Nanobody mutations against an MmcQ/YjbR family protein

The target is an MmcQ/YjbR family DNA-binding protein from Actinomycetes.

Target sequence: MIGYEDVREWVLALPGCREVFVGEWGRFTLRVGEKVLVLGHEGEHAVTVKASREEQAMLLERAPEVYSKAPYVGRFGWVLVDLAKADPDELREIVEDAWRGTAPKKLVREHDGTS

Starting nanobody, numbered sequentially along the chain: QVQLVESGGGLVQAGDSLRLSCAASGRNISYYNMGWFRQAPGKERERVASIDWSGGSTDYADSVKGRFTISRDNAKRTLYLQMNTLKPEDTAVYYCAAQLLSYWRYWGQGTQVTVSS

The two are predicted to dock like this:
Amino acid sequence: MIGYEDVREWVLALPGCREVFVGEWGRFTLRVGEKVLVLGHEGEHAVTVKASREEQAMLLERAPEVYSKAPYVGRFGWVLVDLAKADPDELREIVEDAWRGTAPKKLVREHDGTS
Amino acid sequence: QVQLVESGGGLVQAGDSLRLSCAASGRNISYYNMGWFRQAPGKERERVASIDWSGGSTDYADSVKGRFTISRDNAKRTLYLQMNTLKPEDTAVYYCAAQLLSYWRYWGQGTQVTVSS
Repeated sequence: MIGYEDVREWVLALPGCREVFVGEWGRFTLRVGEKVLVLGHEGEHAVTVKASREEQAMLLERAPEVYSKAPYVGRFGWVLVDLAKADPDELREIVEDAWRGTAPKKLVREHDGTS
Repeated sequence: QVQLVESGGGLVQAGDSLRLSCAASGRNISYYNMGWFRQAPGKERERVASIDWSGGSTDYADSVKGRFTISRDNAKRTLYLQMNTLKPEDTAVYYCAAQLLSYWRYWGQGTQVTVSS
């Protein structure tokens, strides 16, 4: 079973990423620069992950028992993930895709080692 | 964590047919959208065809419509490209690729297709 701490480890291994606690929300944010990729909290069984509306639709169709529309930001495509049911390898790919779609292209190219 | 290996390339003559296969290992590809890309010398890599995870939606580059057919067999973990009526301009290295959502993350090493005169 995976927790917020596993997702934090994955995101913090990516270039330009950091964790910021937002007291007003009572939640941690995992960010690339100033842009939020993940919302969560230690000990919680869910995280909210940035995704496009098309990506959200695919996840909801494939595994509605794991993925649902996020509160408040779900209309923009963000996905609420049930960590107790999520496949770790799949979730890691989703988080990395969120990073690739959000991070500056220079960072993405450097990370991929391509030219 | 998907490994992709293309096969079926070769040297053929204009007008011939050729069938490419892409064997997948690692994670089950039934949840991945799949695609065939090609790169000719001196040109940028281009998408040739794509097929969604369910097999219900396909898309083709204009240059191959009506001649190429993409298909997938999720039980055999294999992606196919049937290439009919080949032309010299189809000469390229062909790559199999997979994406979970919107990023083509996994790539094969490619198979050469050469179409003479």

All structures and binding changes here are computed predictions, not measurements.

Which way does predicted affinity move with serine in place of the nanobody's Tyr31, in CDR1?

Result: Upward, so this candidate replaces the starting design as the reference. Tyrosine packs against target Arg62 and makes a backbone hydrogen bond to it. Serine keeps only the hydrogen bond, and the nanobody's Arg27 loses a salt bridge to target Glu90. These losses do not explain the gain, though a smaller side chain may fit more easily here.

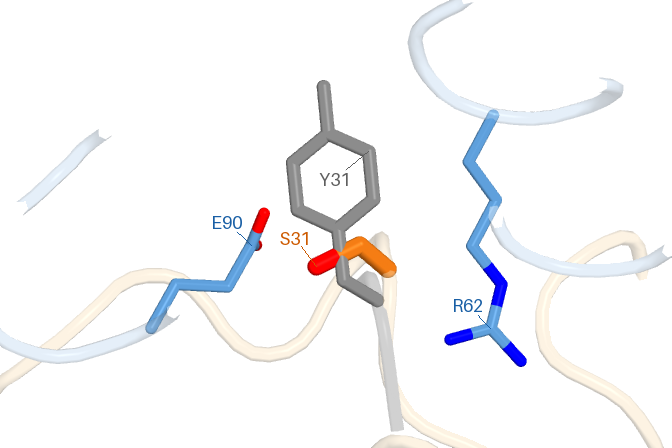
Tyr31 (old side chain, gray) and serine (new, orange), with target Arg62 and Glu90 (blue). Only one of the repeated predictions is pictured each time, with dashes for its possible hydrogen bonds; the description keeps to bonds found in a majority of the models.

Is predicted binding preserved with tyrosine in place of Arg105, in CDR3?

Result: No, it is greatly reduced. Arginine forms salt bridges with target Glu93, Glu96 and Asp97, despite the like charge of target Arg100 nearby. It also packs on Glu93 and hydrogen-bonds to its backbone. The tyrosine candidate has no reliable modelled placement, probably because a neutral ring cannot balance this acidic cluster.

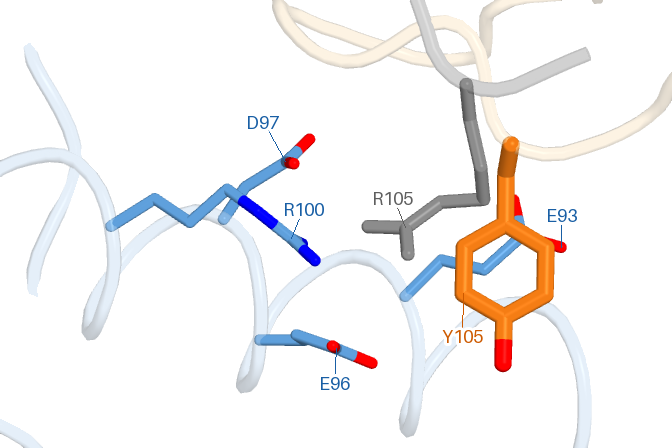
Tyrosine in place of Arg105, with target Glu93, Glu96, Asp97 and Arg100.

Is threonine in place of Asn33, in CDR1, a help or a hindrance?

Result: Neither, really. Predicted binding holds about steady, and the reference keeps Asn33. Asparagine only grazes target Met58 and Arg62, and threonine makes no lasting contact, so little seems to be at stake. Elsewhere, the nanobody's Arg27 switches its salt bridge from target Asp87 to Asp89, and its Tyr32 gains packing on target Glu93.

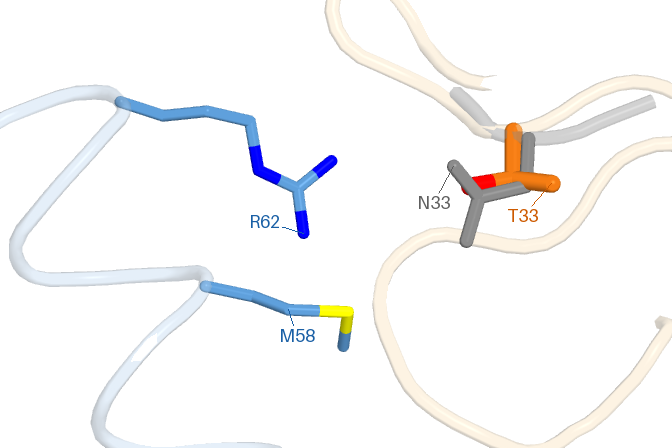
Threonine in place of Asn33, with target Met58 and Arg62.

In which direction does tyrosine in place of Leu101, in CDR3, move the expected affinity?

Result: Sharply downward. Leucine nestles against target Glu55, Met58, Leu59 and Ile94, a largely nonpolar patch on an otherwise highly charged surface. With tyrosine, the complex cannot be modelled with confidence. A longer, rigid ring with a polar tip probably fits poorly where the branched leucine sits.

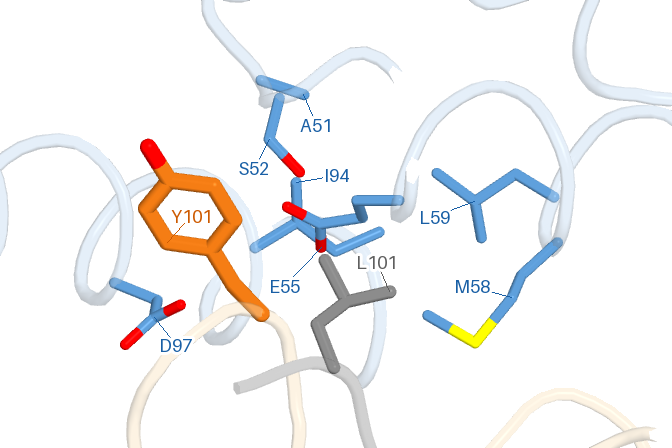
Tyrosine in place of Leu101, with target Glu55, Met58, Leu59, Ile94 and their neighbours.

Does the candidate with glycine in place of Tyr103, in CDR3, retain its predicted binding?

Result: No, it falls steeply. The tyrosine lies against target Arg100, and aromatic rings make good partners for arginine. The glycine candidate settles into no dependable arrangement on the target. Removing the ring takes that packing away, and glycine may also loosen the loop.

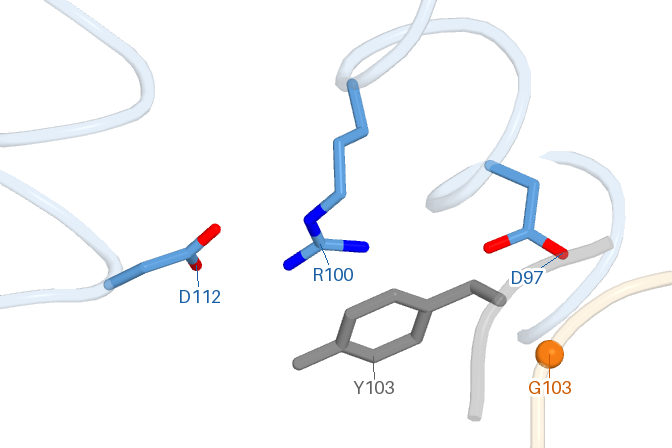
Glycine in place of Tyr103, with target Asp97, Arg100 and Asp112.

Is lysine in place of Tyr32, in CDR1, good or bad for binding?

Result: Bad, with a large predicted drop. Tyrosine hydrogen-bonds to target Glu93. Lysine might seem a natural partner for that acid, yet how this candidate would sit on the target is uncertain. A flexible charged chain may be unable to replace a ring that holds its hydrogen-bonding group in position.

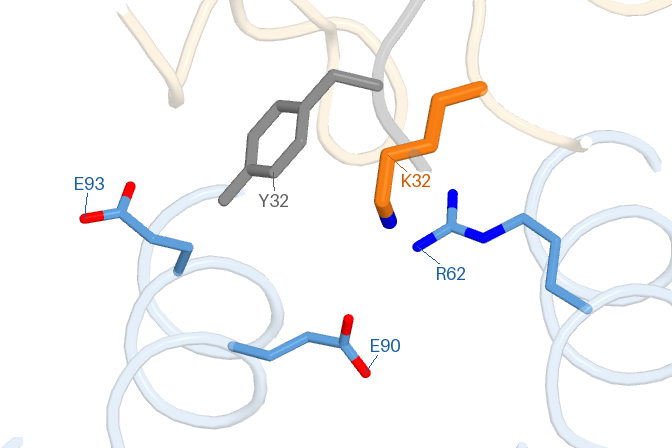
Lysine in place of Tyr32, with target Arg62, Glu90 and Glu93.

Where does predicted affinity go with isoleucine in place of Leu100, in CDR3?

Result: Upward, and this candidate becomes the reference, carrying Ser31 and Ile100. Both residues pack on target Glu90 and Ile94 and make a backbone hydrogen bond to Arg62, but isoleucine also packs on Glu93. Branching nearer the backbone may suit this surface better.

Elsewhere, the nanobody's Ser31 gains packing on target Arg62 and a hydrogen bond to Glu90. Its Arg27 gains a salt bridge to target Asp89, while its Ser102 stops packing on target Glu55.

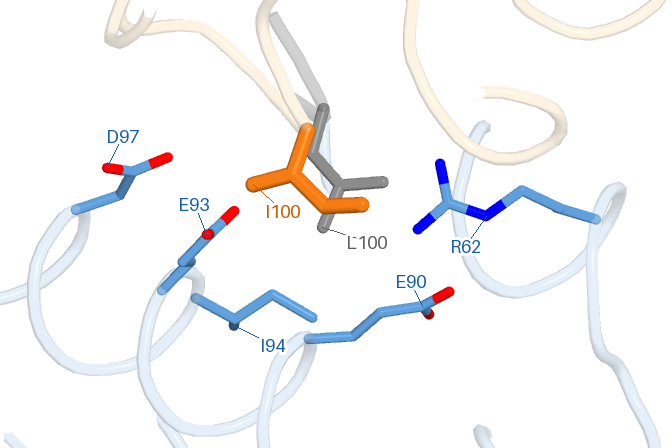
Isoleucine in place of Leu100, with target Arg62, Glu90, Glu93, Ile94 and Asp97.

Is computed binding maintained with glycine in place of the nanobody's Ile100?

Result: No, it is far weaker, and no convincing complex emerges. Glycine could in principle keep the backbone hydrogen bond to target Arg62, but it has no side chain to pack on Glu90, Glu93 and Ile94. That packing appears to be important.

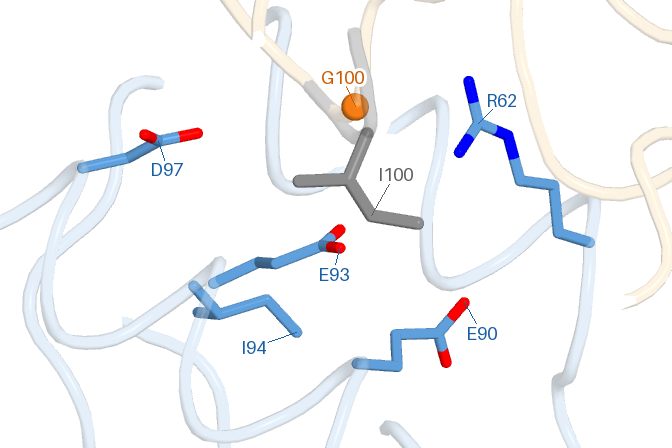
Glycine in place of Ile100, with target Arg62, Glu90, Glu93, Ile94 and Asp97.

Does glycine in place of Ser102, in CDR3, help or hurt?

Result: It hurts, and predicted binding drops a long way. Serine hydrogen-bonds to target Glu55, while the glycine candidate cannot be placed reliably on the target. Losing the hydroxyl, adding flexibility beside the nanobody's Leu101, or both could be responsible.

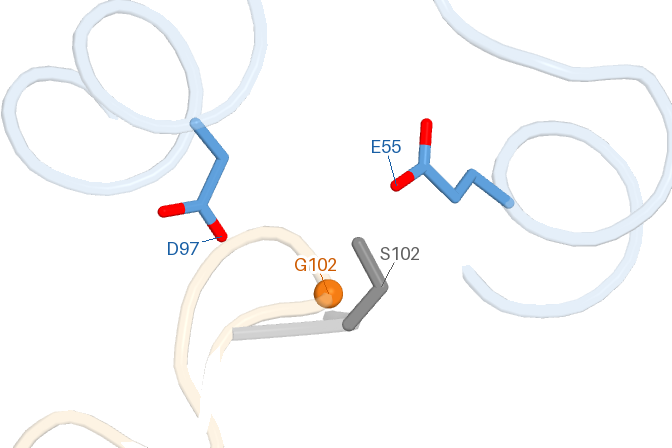
Glycine in place of Ser102, overlaid on the reference complex, with target Glu55 and Asp97.

Which way does modelled affinity shift with asparagine in place of the same Ser102?

Result: Far downward, again without a trustworthy binding arrangement. Asparagine can donate hydrogen bonds, but its larger amide may not meet target Glu55 as serine's hydroxyl does. Together with the glycine result, this suggests that the position needs both small size and a polar group.

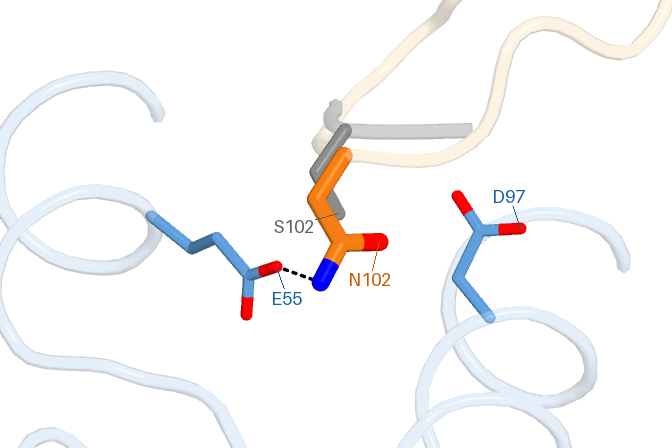
Asparagine in place of Ser102, with target Glu55 and Asp97.

Is predicted binding preserved with isoleucine in place of the nanobody's Asn33?

Result: No, it is reduced, and Asn33 stays. Isoleucine packs on target Met58, which asparagine only brushes. However, the nanobody's Ile100 loses its backbone hydrogen bond to target Arg62, while its Ser31 gains a hydrogen bond to that arginine. Since the smaller threonine is tolerated, the extra bulk may nudge the loops out of their preferred fit.

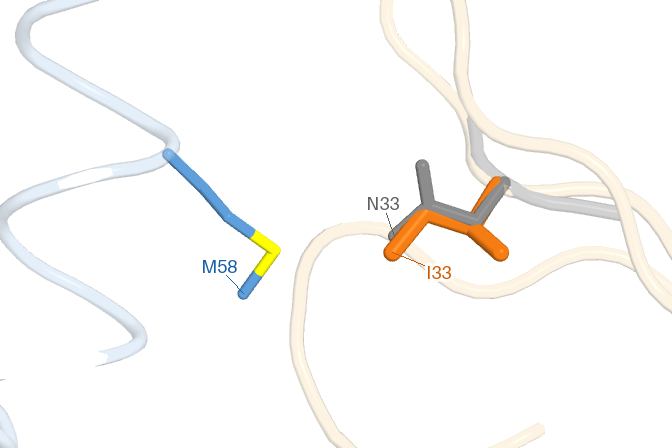
Isoleucine in place of Asn33, with target Met58.

Is tryptophan in place of the nanobody's Ile100 a benefit or a cost?

Result: A heavy cost to predicted binding. Isoleucine fits against target Glu90, Glu93 and Ile94, whereas the tryptophan candidate has no well-defined position on the target. Being hydrophobic is apparently not enough, and the double ring is probably too large for the space.

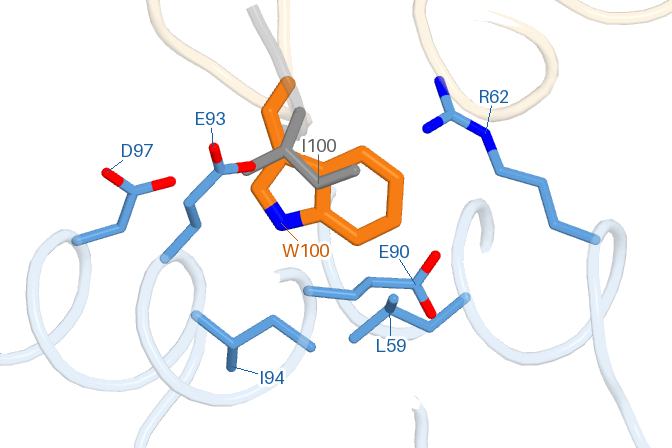
Tryptophan in place of Ile100, with target Leu59, Arg62, Glu90, Glu93, Ile94 and Asp97.

How does expected affinity move with glycine in place of Gln99, in CDR3?

Result: Upward, and Gly99 joins Ser31 and Ile100 in the new reference. Neither glutamine nor glycine makes lasting contact with the target, so the effect is presumably indirect, perhaps letting CDR3 settle differently. The nanobody's Tyr32 gains packing on target Glu90 and its Ser102 packs on target Glu55 again, though its Trp53 loses packing on target Met58.

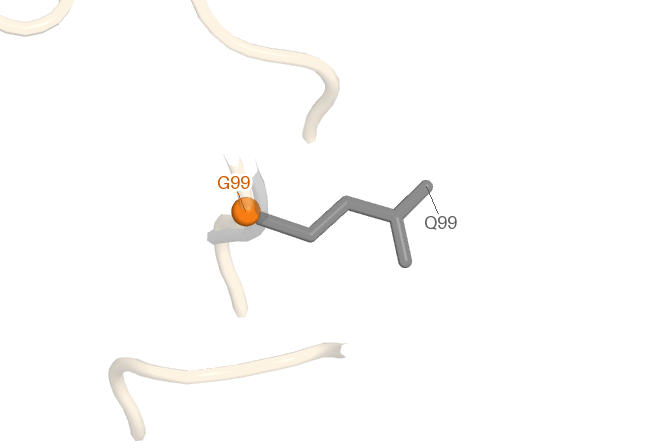
Glycine in place of Gln99, with no target residue close enough to be drawn.

Does predicted binding hold up with arginine in place of the nanobody's Ile100?

Result: No, it is much reduced. Arginine trades isoleucine's packing on target Glu90, Glu93 and Ile94 for salt bridges to Glu93 and Asp97. The nanobody's Ser31 and Tyr32 lose contacts with target Glu90, its Leu101 comes off target Met58, and its Asp52 approaches the like-charged target Glu54.

New contacts, from the nanobody's Arg27 to target Asp87 and from its Ser31 to target Met58, do not make up the loss. The added charge pairs seem to come at the expense of the overall fit.

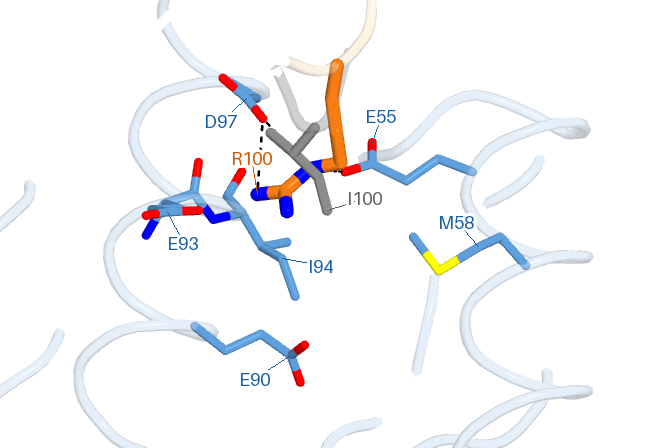
Arginine in place of Ile100, with the reference overlaid on the new complex and target Glu55, Met58, Glu90, Glu93, Ile94 and Asp97 drawn.

Is phenylalanine in place of the nanobody's Ser31 helpful or harmful?

Result: Harmful, with a steep fall in predicted binding. Like serine, phenylalanine packs on target Arg62, and it adds a backbone hydrogen bond there. But serine's hydrogen bond to target Glu90 is gone, as is the packing of the nanobody's Tyr32 on that glutamate. Serine outperforms both aromatic residues tried here, which suggests a preference for a small polar side chain.

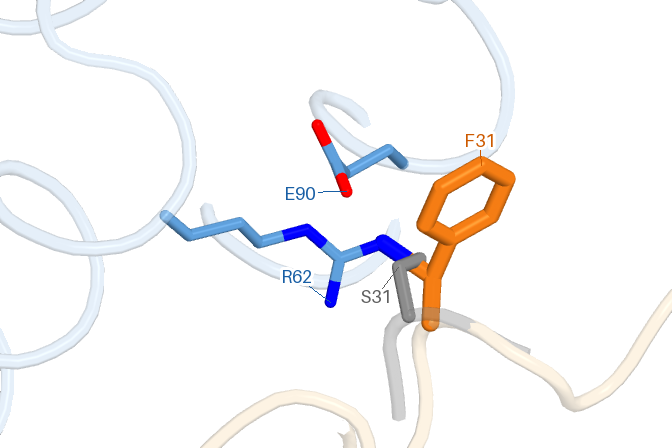
Phenylalanine in place of Ser31, with target Arg62 and Glu90.

Which direction does predicted affinity take with histidine in place of the nanobody's Arg105?

Result: Strongly downward. Histidine still packs on target Glu93 and hydrogen-bonds to Asp97, but the salt bridges to Glu96 and Asp97 disappear, along with the hydrogen bond to the Glu93 backbone. The nanobody's Ser102 also stops packing on target Glu55. Shorter and mostly uncharged, histidine seems to lack, as tyrosine does, what these acids need.

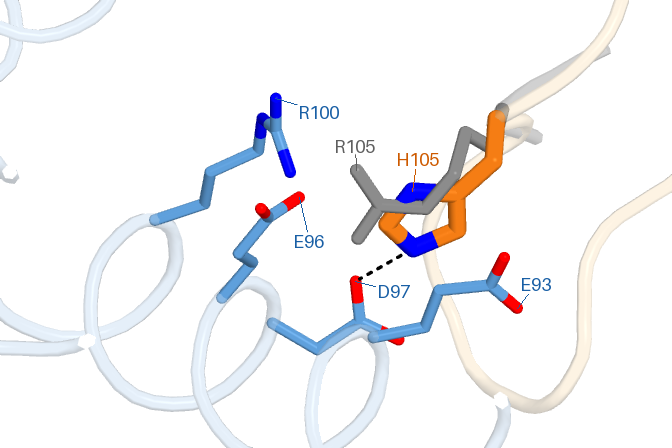
Histidine in place of Arg105, with target Glu93, Glu96, Asp97 and Arg100.

Is modelled binding preserved with asparagine in place of the nanobody's Ile100?

Result: No, it is far lower, and the candidate's placement is uncertain. Asparagine is fairly close to isoleucine in size, but its polar amide is probably a poor substitute against target Ile94 and the carbon chains of Glu90 and Glu93.

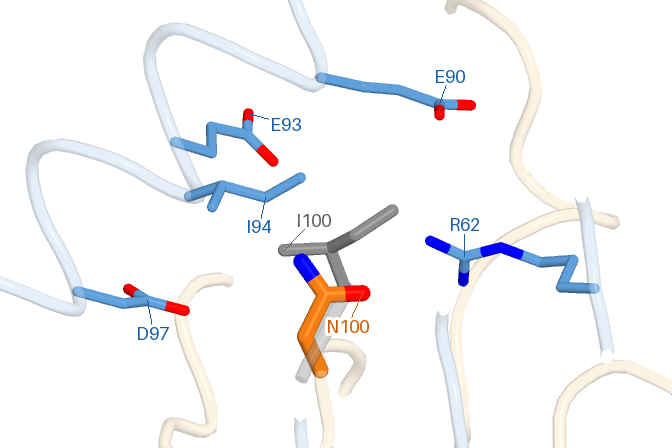
Asparagine in place of Ile100, overlaid on the reference complex, with target Arg62, Glu90, Glu93, Ile94 and Asp97.

The best design overall carries serine in place of Tyr31, glycine in place of Gln99 and isoleucine in place of Leu100. Its interface is modelled with confidence, and it is predicted to bind far better than the starting nanobody.

Final nanobody: QVQLVESGGGLVQAGDSLRLSCAASGRNISSYNMGWFRQAPGKERERVASIDWSGGSTDYADSVKGRFTISRDNAKRTLYLQMNTLKPEDTAVYYCAAGILSYWRYWGQGTQVTVSS

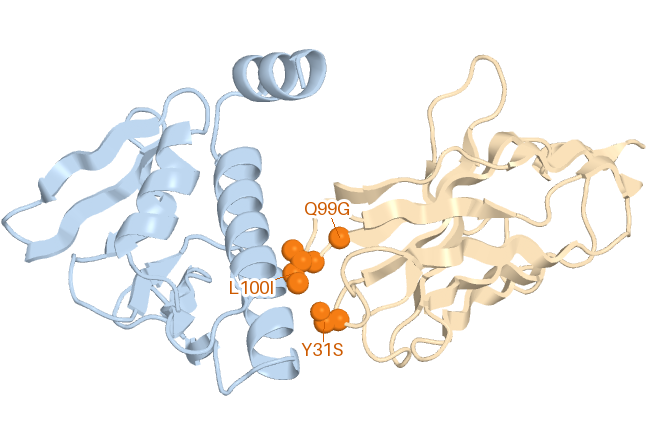
The final complex, with the target pale blue, the nanobody pale orange and the mutated side chains as orange spheres.

Against this target, the predictions favor a CDR3 with a medium-sized, branched hydrophobic pair: Ile100 against target Glu90, Glu93 and Ile94, and Leu101 against target Glu55, Met58, Leu59 and Ile94. They also favor the small hydroxyl of Ser102 for target Glu55, the ring of Tyr103 for target Arg100, and the long, positive Arg105 for target Glu96 and Asp97. Glycine suits position 99, which stays off the target.

In CDR1, the preference is for a small polar Ser31 beside target Arg62 and Glu90, and for Tyr32 hydrogen-bonding to target Glu93. The nanobody's Arg27, Trp53 and Tyr106 also contact the target, but no mutation tests their importance.

The predictions argue against aromatic rings at nanobody positions 31, 100, 101 and 105, glycine at 100, 102 and 103, asparagine at 100 and 102, and isoleucine at 33. They also discourage adding positive charge at 32 or 100 simply because the target is acidic: at those positions, fit appears to matter more than charge.